The surface our antibody covers belongs to dihydroorotate dehydrogenase from a flowering plant, or possibly to one domain of it. At its centre, a helix ends in a pair of phenylalanines and runs into a largely polar loop. Around these lie another helical stretch and several strands bearing aromatic, aliphatic and acidic side chains.

Here is the target: MAASKGEEFVYRISTAGEWEALQKNESVFGGDLDKSSGFIHLSSLHQVKPTLQNFFSNVKVDLYLLQIDAKKLGDGLKYEVVDGSNSFPHFYGPSRSFAPLPLDAVTKAEKLSVSDGQFSCSLLN

And here is the antibody Fv we start from: VH: QVQLVQSGAEVKKPGASVKVSCKAFGYSSDEVADHWVRQAPGQGLEWVGWINLLVDETNYAQKFQGRVTMTRDTSISTAYMELSRLRSDDTAVYYCARDPYFIAASTIWGQGTMVTVSS VL: DIQMTQSPSSVSASVGDRVTIACRASESIRTSLNWYQQRPGKAPQLLIYAASNLHSGVPSRFSGSGSGTDFTLTINSLQPEDFATYYCQQRYGGYGTFGGGTKLEIK

Structure prediction before any mutation:
Amino acid sequence: MAASKGEEFVYRISTAGEWEALQKNESVFGGDLDKSSGFIHLSSLHQVKPTLQNFFSNVKVDLYLLQIDAKKLGDGLKYEVVDGSNSFPHFYGPSRSFAPLPLDAVTKAEKLSVSDGQFSCSLLN
Amino acid sequence: QVQLVQSGAEVKKPGASVKVSCKAFGYSSDEVADHWVRQAPGQGLEWVGWINLLVDETNYAQKFQGRVTMTRDTSISTAYMELSRLRSDDTAVYYCARDPYFIAASTIWGQGTMVTVSS
Amino acid sequence: DIQMTQSPSSVSASVGDRVTIACRASESIRTSLNWYQQRPGKAPQLLIYAASNLHSGVPSRFSGSGSGTDFTLTINSLQPEDFATYYCQQRYGGYGTFGGGTKLEIK
Repeated sequence: MAASKGEEFVYRISTAGEWEALQKNESVFGGDLDKSSGFIHLSSLHQVKPTLQNFFSNVKVDLYLLQIDAKKLGDGLKYEVVDGSNSFPHFYGPSRSFAPLPLDAVTKAEKLSVSDGQFSCSLLN
Repeated sequence: QVQLVQSGAEVKKPGASVKVSCKAFGYSSDEVADHWVRQAPGQGLEWVGWINLLVDETNYAQKFQGRVTMTRDTSISTAYMELSRLRSDDTAVYYCARDPYFIAASTIWGQGTMVTVSS
Repeated sequence: DIQMTQSPSSVSASVGDRVTIACRASESIRTSLNWYQQRPGKAPQLLIYAASNLHSGVPSRFSGSGSGTDFTLTINSLQPEDFATYYCQQRYGGYGTFGGGTKLEIK
């Protein structure tokens, strides 16, 4: 899939701890992976379930799916190719600097439920 | 573009520990998981475990629970696997490998580290 | 733990032959199945991910199919460089269990 501009929403799969920090501090730099990469990793909606299944199915902490207004991220939101044809939304600050994800861009936050290895919340319907 | 270089071969006695390193060289890595896979001489591949960097959690194959620790020092792009209470059937080549974002498959592999456990 | 069974454990074939290799999971892994090729003395290399997706740079004579518990790797028109050992790997549930391997030998 070519890089897609104009998506209304992008998504963050957050640990409960990250979500708590985002609410408390009104922004969050993410985890060690985001910091070492220099950007906040996000997902398009269709990428959320595969990512959960591939990397989160045996995670021991509570998870939240954050729905993020792409407009609020503005020019910092860039779709970059990761493997061949897959583009993922990445959030940067100005001039590709590392900037924190702002709370005011989050439009919904839902706790993910897991049953028989299946993730669910109303955002995934 | 990313190359994984592992530490050199090790010879250990039963009961000892070994710590194998795996350093990444090259530009920009969207890898989200470090895996360790071993192969005993003449045998198949055996998954030891992984670090899920998206949540900083580890999962180990059941047979290695309590004996293996996997860590990553992101400041130097180096993953480590430490295996304790070594036995002769731990003799194997140990590979590190990395998964890119979105693909649950290891696209980048280290050259392997031979660990020999003998009396 | 999910068990992965490969068959056959070895196969002899000639250049130009079509070969299929089977992999069976002890429970459904949906499409979370990878195929790797390993040449003697070398690290494994990814061929196919998520059951049927060809990794970048892998020749189109390789293909994968299946879902649930039963999967196949097919190599059409074998080339000399294809004589190697092939492994399936499941990635369901946060683990990465390999099958026992299939050695493909020249006849």

Every structure and verdict on binding here is a computed prediction, untested by experiment. Residues are numbered sequentially along each chain, without an antibody numbering scheme, and I call the antibody's residues heavy or light.

At the outset, heavy Val32, Trp50 and Leu54 gather around the target's Phe55, while heavy Asn52 hydrogen-bonds to its backbone. CDR-H2 continues along the target's loop to Lys60, CDR-H3 reaches the strands around Phe88, and CDR-L3 meets Ser57 and Asn58. Each trial makes swaps in the baseline, the best design so far, and is judged against it.

We begin with heavy V32D/light G93P, which ranks far lower than the baseline. Heavy Val32, in CDR-H1, normally rests against the target's Phe55, and light Gly93, in CDR-L3, hydrogen-bonds through its backbone to the target's Ser57. The altered antibody cannot be placed reliably, so we have no new contacts to read. Burying a charge against a phenyl ring is costly, and proline restricts the backbone and removes its amide hydrogen. Either could be responsible, and we keep neither.

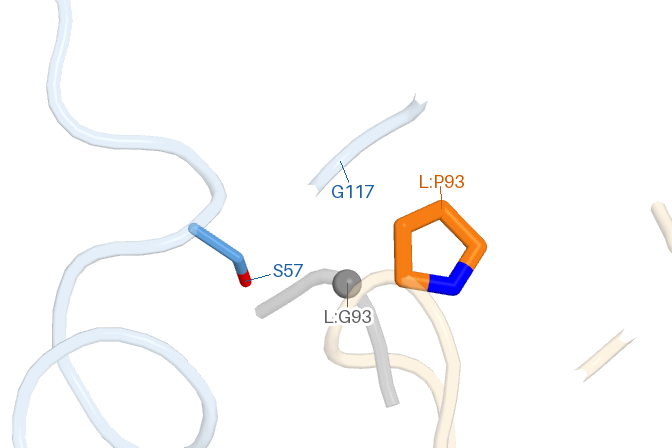
Light G93P is shown near target Ser57 and Gly117, with the old side chain in gray, the new one in orange and the target's residues in blue. These views use one predicted model apiece and draw its polar contacts as dashes; the text goes by what most predictions agree on, which may be fewer bonds.

Next, heavy E57F/A104L is predicted to be very harmful. In the baseline, heavy Glu57 of CDR-H2 lies along the target's Val59 and Lys60 and hydrogen-bonds to the lysine's backbone. Heavy Ala104 of CDR-H3 sits against the target's Asn54. Again, no trustworthy complex emerges. A phenylalanine side chain cannot make that bond, and leucine may be too bulky for the alanine's place, but this trial cannot separate the two.

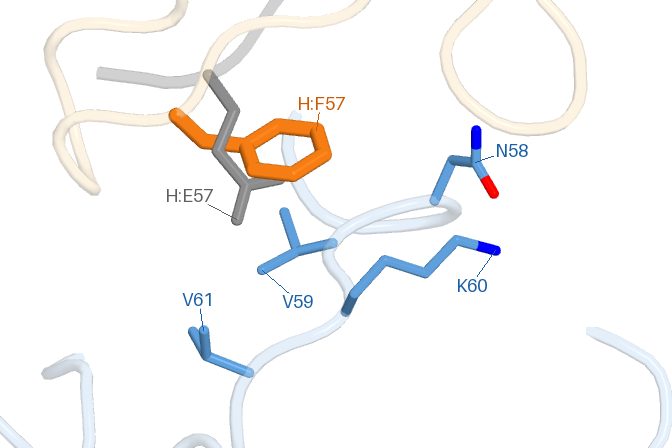
Heavy E57F appears beside the target loop from Asn58 to Val61.

Heavy V55L/N59S, both in CDR-H2, scores below the baseline. Heavy Val55 fits among the target's Thr15, Phe56 and Val59, and heavy Asn59 hydrogen-bonds to the target's Lys60. After the swaps, the antibody's position is uncertain. Perhaps leucine crowds a space suited to valine, or serine falls short of the lysine. We stay with the starting design.

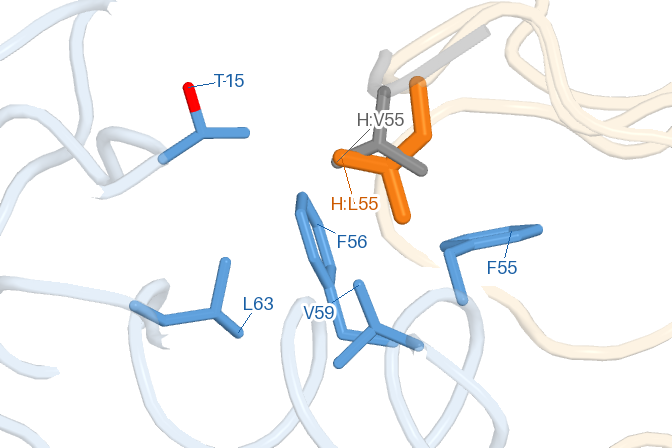
Heavy V55L is drawn among target Thr15, Phe55, Phe56, Val59 and Leu63.

Now take heavy F102Y in CDR-H3, which is expected to enhance affinity. The phenylalanine lies against the target's Gln47, Pro50, Asn86 and Phe88, with a backbone hydrogen bond to Asn54. The tyrosine keeps the target's Phe88 but trades the other partners for Val82 and Asp83. Plausibly, a ring with a hydroxyl suits these strands, where hydrophobic and acidic side chains are neighbours. This becomes our baseline.

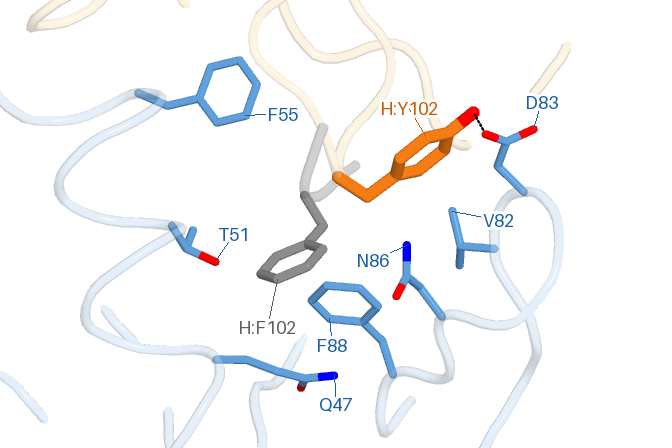
Heavy F102Y is shown with target residues including Gln47, Val82, Asp83, Asn86 and Phe88.

One position along, heavy I103A ranks far higher, and we carry it forward. Heavy Ile103 touches the target's Asp83 in the starting design, but in the tyrosine baseline it only grazes Asn54 and Phe55, as does the alanine. The local contacts therefore don't explain the gain. Elsewhere, heavy Asp30 in CDR-H1 acquires a hydrogen bond to the target's His41. Removing a bulky, little-used side chain may let the loops settle more favorably.

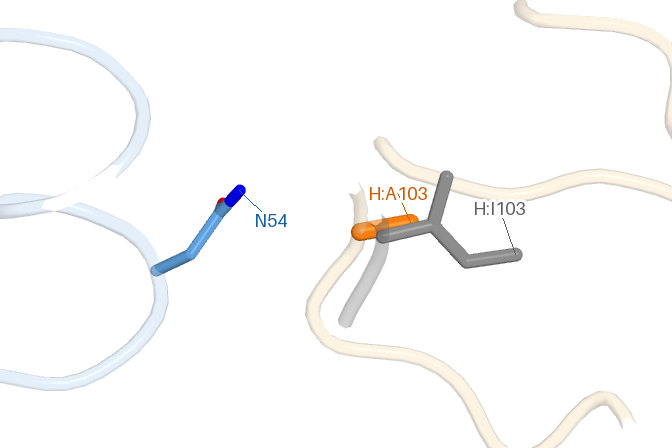
Heavy I103A sits next to target Asn54.

Heavy S28T, in CDR-H1, is predicted to be harmless, ranking about level with the baseline. Neither serine nor threonine makes lasting contact with the target, so the added methyl group presumably has nothing to act on. The serine stays.

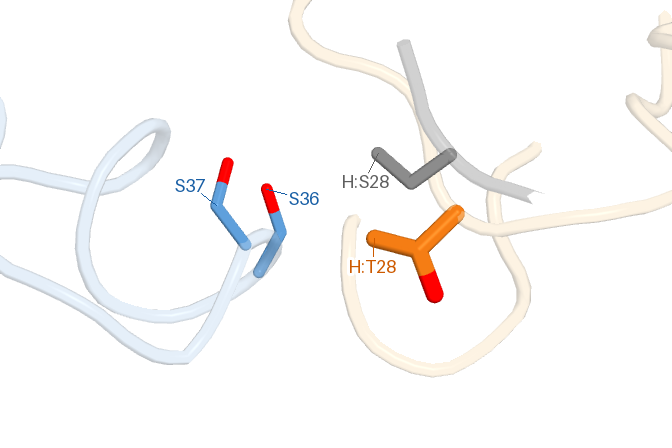
Heavy S28T is pictured with target Ser36 and Ser37.

Back in CDR-H2, heavy E57T is expected to reduce affinity. Glutamate lies against the target's Val59 and Lys60 and bonds to the backbone there, whereas threonine holds on to nothing. Threonine can form hydrogen bonds, but it is probably too short to reach this loop. We keep the glutamate.

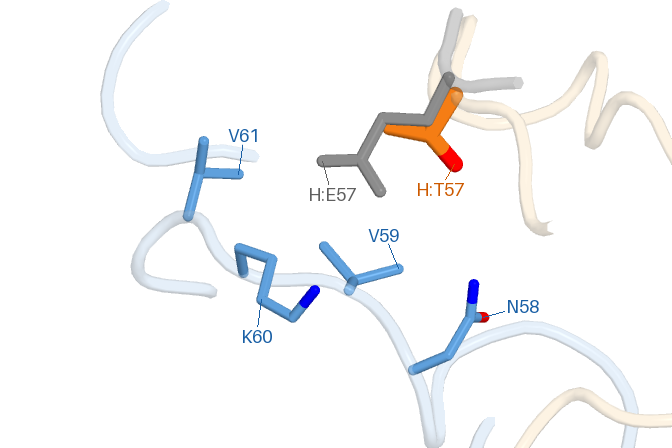
Heavy E57T is shown alongside target Asn58, Val59, Lys60 and Val61.

In the same loop, heavy L53V ranks lower. Leucine only brushes the target's Leu33, and valine loses even that. Meanwhile, light Tyr49 gains a hydrogen bond to the target's Asp83, and heavy Asp56 is no longer close to the like charge of the target's Asp32. Both changes sound favorable, so the contacts explain this result poorly, though the leucine may help shape its loop. The baseline stands.

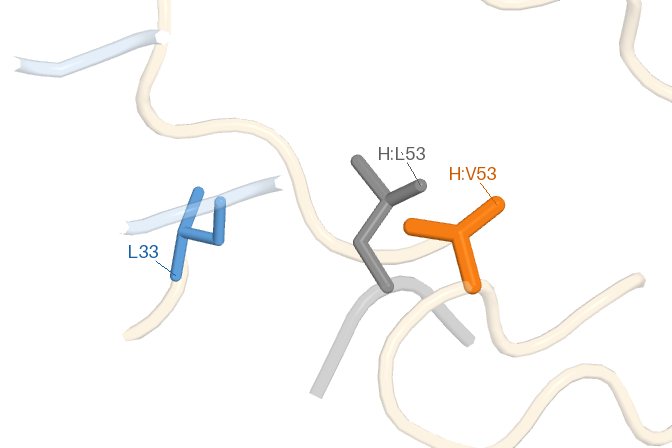
Heavy L53V is drawn near target Leu33.

With heavy E57N, the design scores below the baseline. Asparagine merely skims the target's Asn58 and Val59, giving up the glutamate's packing and its bond to the Lys60 backbone. A new hydrogen bond from heavy Tyr101 to the target's Ser43 evidently does not compensate. Like threonine, asparagine is shorter than glutamate and neutral, so reach, charge or both may matter.

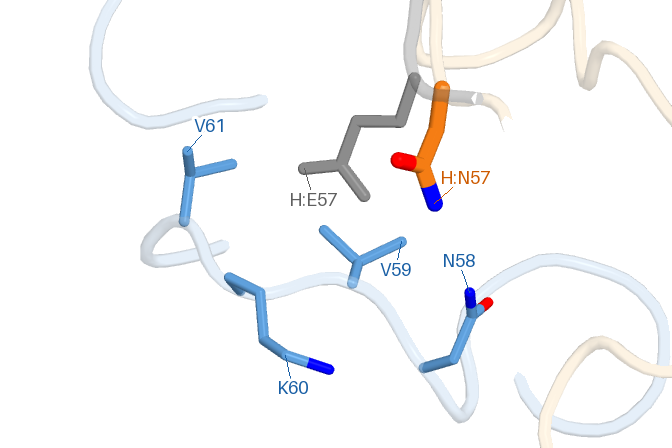
Heavy E57N appears with the target's Asn58 through Val61.

The pair heavy E57N/Y102W is predicted to be harmful. This time heavy Asn57 bonds to the backbone of the target's Asn58, in place of the glutamate's hold on Val59 and Lys60. Heavy Trp102 keeps the tyrosine's target partners, Val82, Asp83 and Phe88. Around them the interface shifts: heavy Ser29 engages target Ser37, heavy Tyr101 meets target Val82, and heavy Asp56 parts from target Asp32. Hydrogen bonds are lost from heavy Asp30 to target His41 and from light Arg30 to the backbone of target Asp116. Since the asparagine ranks lower by itself, we can say only that tryptophan does not rescue it. Both swaps are dropped.

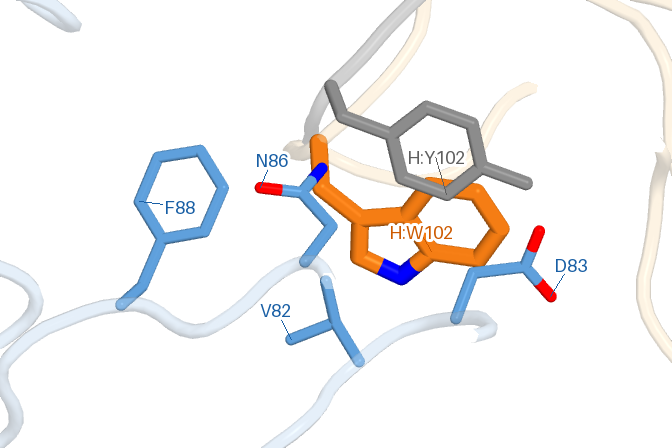
Heavy Y102W is shown against target Val82, Asp83, Asn86 and Phe88.

Heavy L53W is expected to reduce affinity. Tryptophan packs against the target's Leu33, which leucine only brushes, and light Gly94 gains a backbone hydrogen bond to the target's Ser57. However, heavy Asp30 loses its bond to the target's His41. With both a smaller and a larger residue ranking lower, leucine may be the size that fills this place without disturbing its neighbours. It stays.

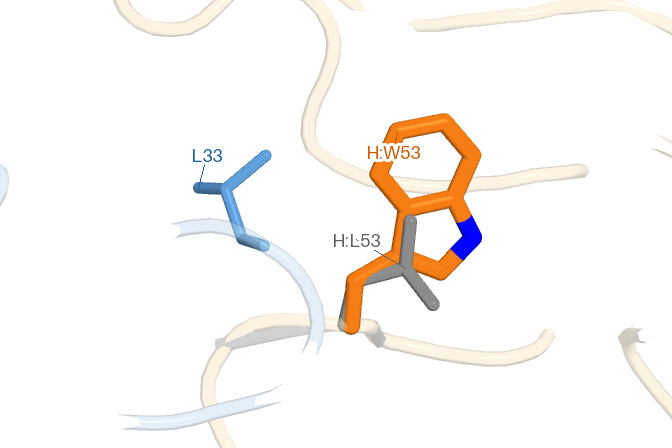
Heavy L53W is pictured beside target Leu33.

Then comes heavy W50K in CDR-H2, which scores far below the baseline. Tryptophan lies against the target's Phe55, while lysine finds no stable partner. Heavy Asp99 also loses its contact with that ring. New contacts form, from heavy Ser29 to target Ser37 and Phe39 and from heavy Tyr101 to target Leu33, without making up the difference. A flexible, charged chain is probably a poor substitute for a broad aromatic surface here, and we keep the tryptophan.

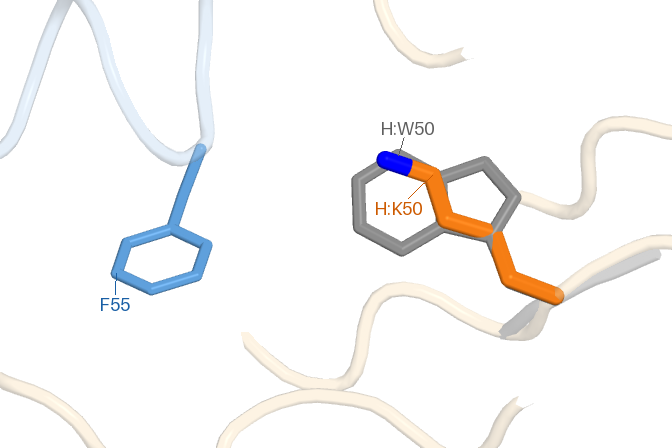
Heavy W50K is drawn with target Phe55.

Heavy Y101L/light G94V is predicted to be helpful. In CDR-H3, heavy Tyr101 touches the target's His41 and Phe88, and leucine retains only Phe88. In CDR-L3, light Gly94 hardly reaches the target's Asn58, whereas valine packs against it, and light Tyr92 gains a backbone hydrogen bond to the same asparagine. Valine may steady its loop while adding surface, and leucine may leave more room near the histidine. Neither is tried alone, so the credit goes to the pair, and both enter the baseline.

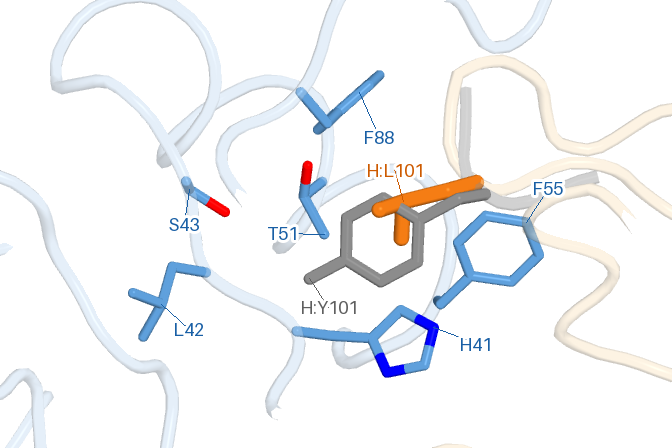
Heavy Y101L is shown among target residues including His41, Ser43, Phe55 and Phe88.

Light R30I/Y92K ranks about the same as that baseline. Light Arg30, in CDR-L1, forms a salt bridge with the target's Asp116, bonds to its backbone and rests on Gln118; isoleucine does none of this. Light Lys92 only skirts the target's Ser57 and Asn58, without the tyrosine's backbone bond. The contacts would suggest a loss and don't explain the tie, although exposed polar interactions often add little because water competes for them. We leave the baseline as it is.

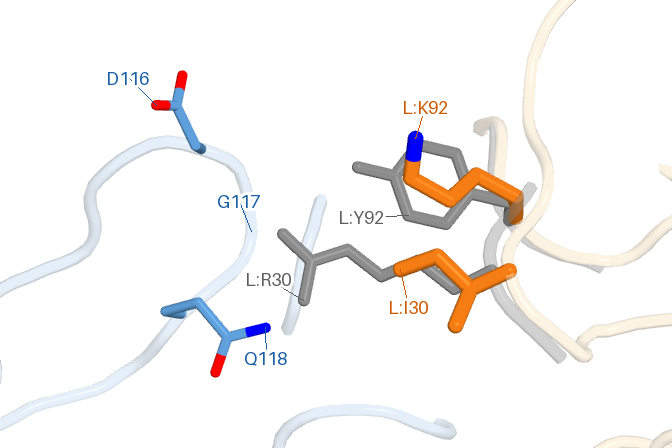
Light R30I/Y92K appears with target Asp116, Gly117 and Gln118.

The best design overall thus carries heavy Y101L/F102Y/I103A and light G94V. It ranks far higher than the start, and its interface is predicted with confidence.

Here is its sequence: VH: QVQLVQSGAEVKKPGASVKVSCKAFGYSSDEVADHWVRQAPGQGLEWVGWINLLVDETNYAQKFQGRVTMTRDTSISTAYMELSRLRSDDTAVYYCARDPLYAAASTIWGQGTMVTVSS VL: DIQMTQSPSSVSASVGDRVTIACRASESIRTSLNWYQQRPGKAPQLLIYAASNLHSGVPSRFSGSGSGTDFTLTINSLQPEDFATYYCQQRYGVYGTFGGGTKLEIK

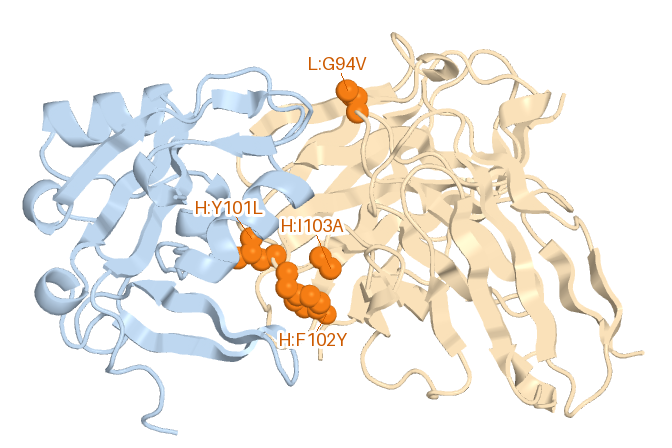
The whole final complex shows the target in pale blue and the antibody in pale orange, with side chains that differ from the start as orange spheres.

So what does this target want? The predictions favor a hydrophobic enclosure for its Phe55 and Phe56, built from an aromatic heavy Trp50 and aliphatic heavy Val32, Leu54 and Val55. Beside it, they favor a medium-sized heavy Leu53 against the target's Leu33, and a long, acidic heavy Glu57 reaching the backbone of the target's Lys60.

Over the strands, they favor tyrosine at heavy 102, which in the final model packs among the target's Val82, Asp83, Asn86 and Phe88 and hydrogen-bonds to Asp83. Next to it they prefer a small alanine at heavy 103, and in that setting heavy Asp30 bonds to the target's His41 and His90. Heavy Leu101 on the target's Phe88 and light Val94 on its Asn58 are favored together. Heavy 28 appears tolerant, as do light 30 and 92 when changed jointly.

The predictions argue against lysine at heavy 50, shorter neutral residues at heavy 57, and shrinking or enlarging heavy 53. On the weaker evidence of paired swaps, they also advise caution with charge at heavy 32, proline at light 93, added bulk at heavy 55, 57 or 104, and a shorter side chain at heavy 59.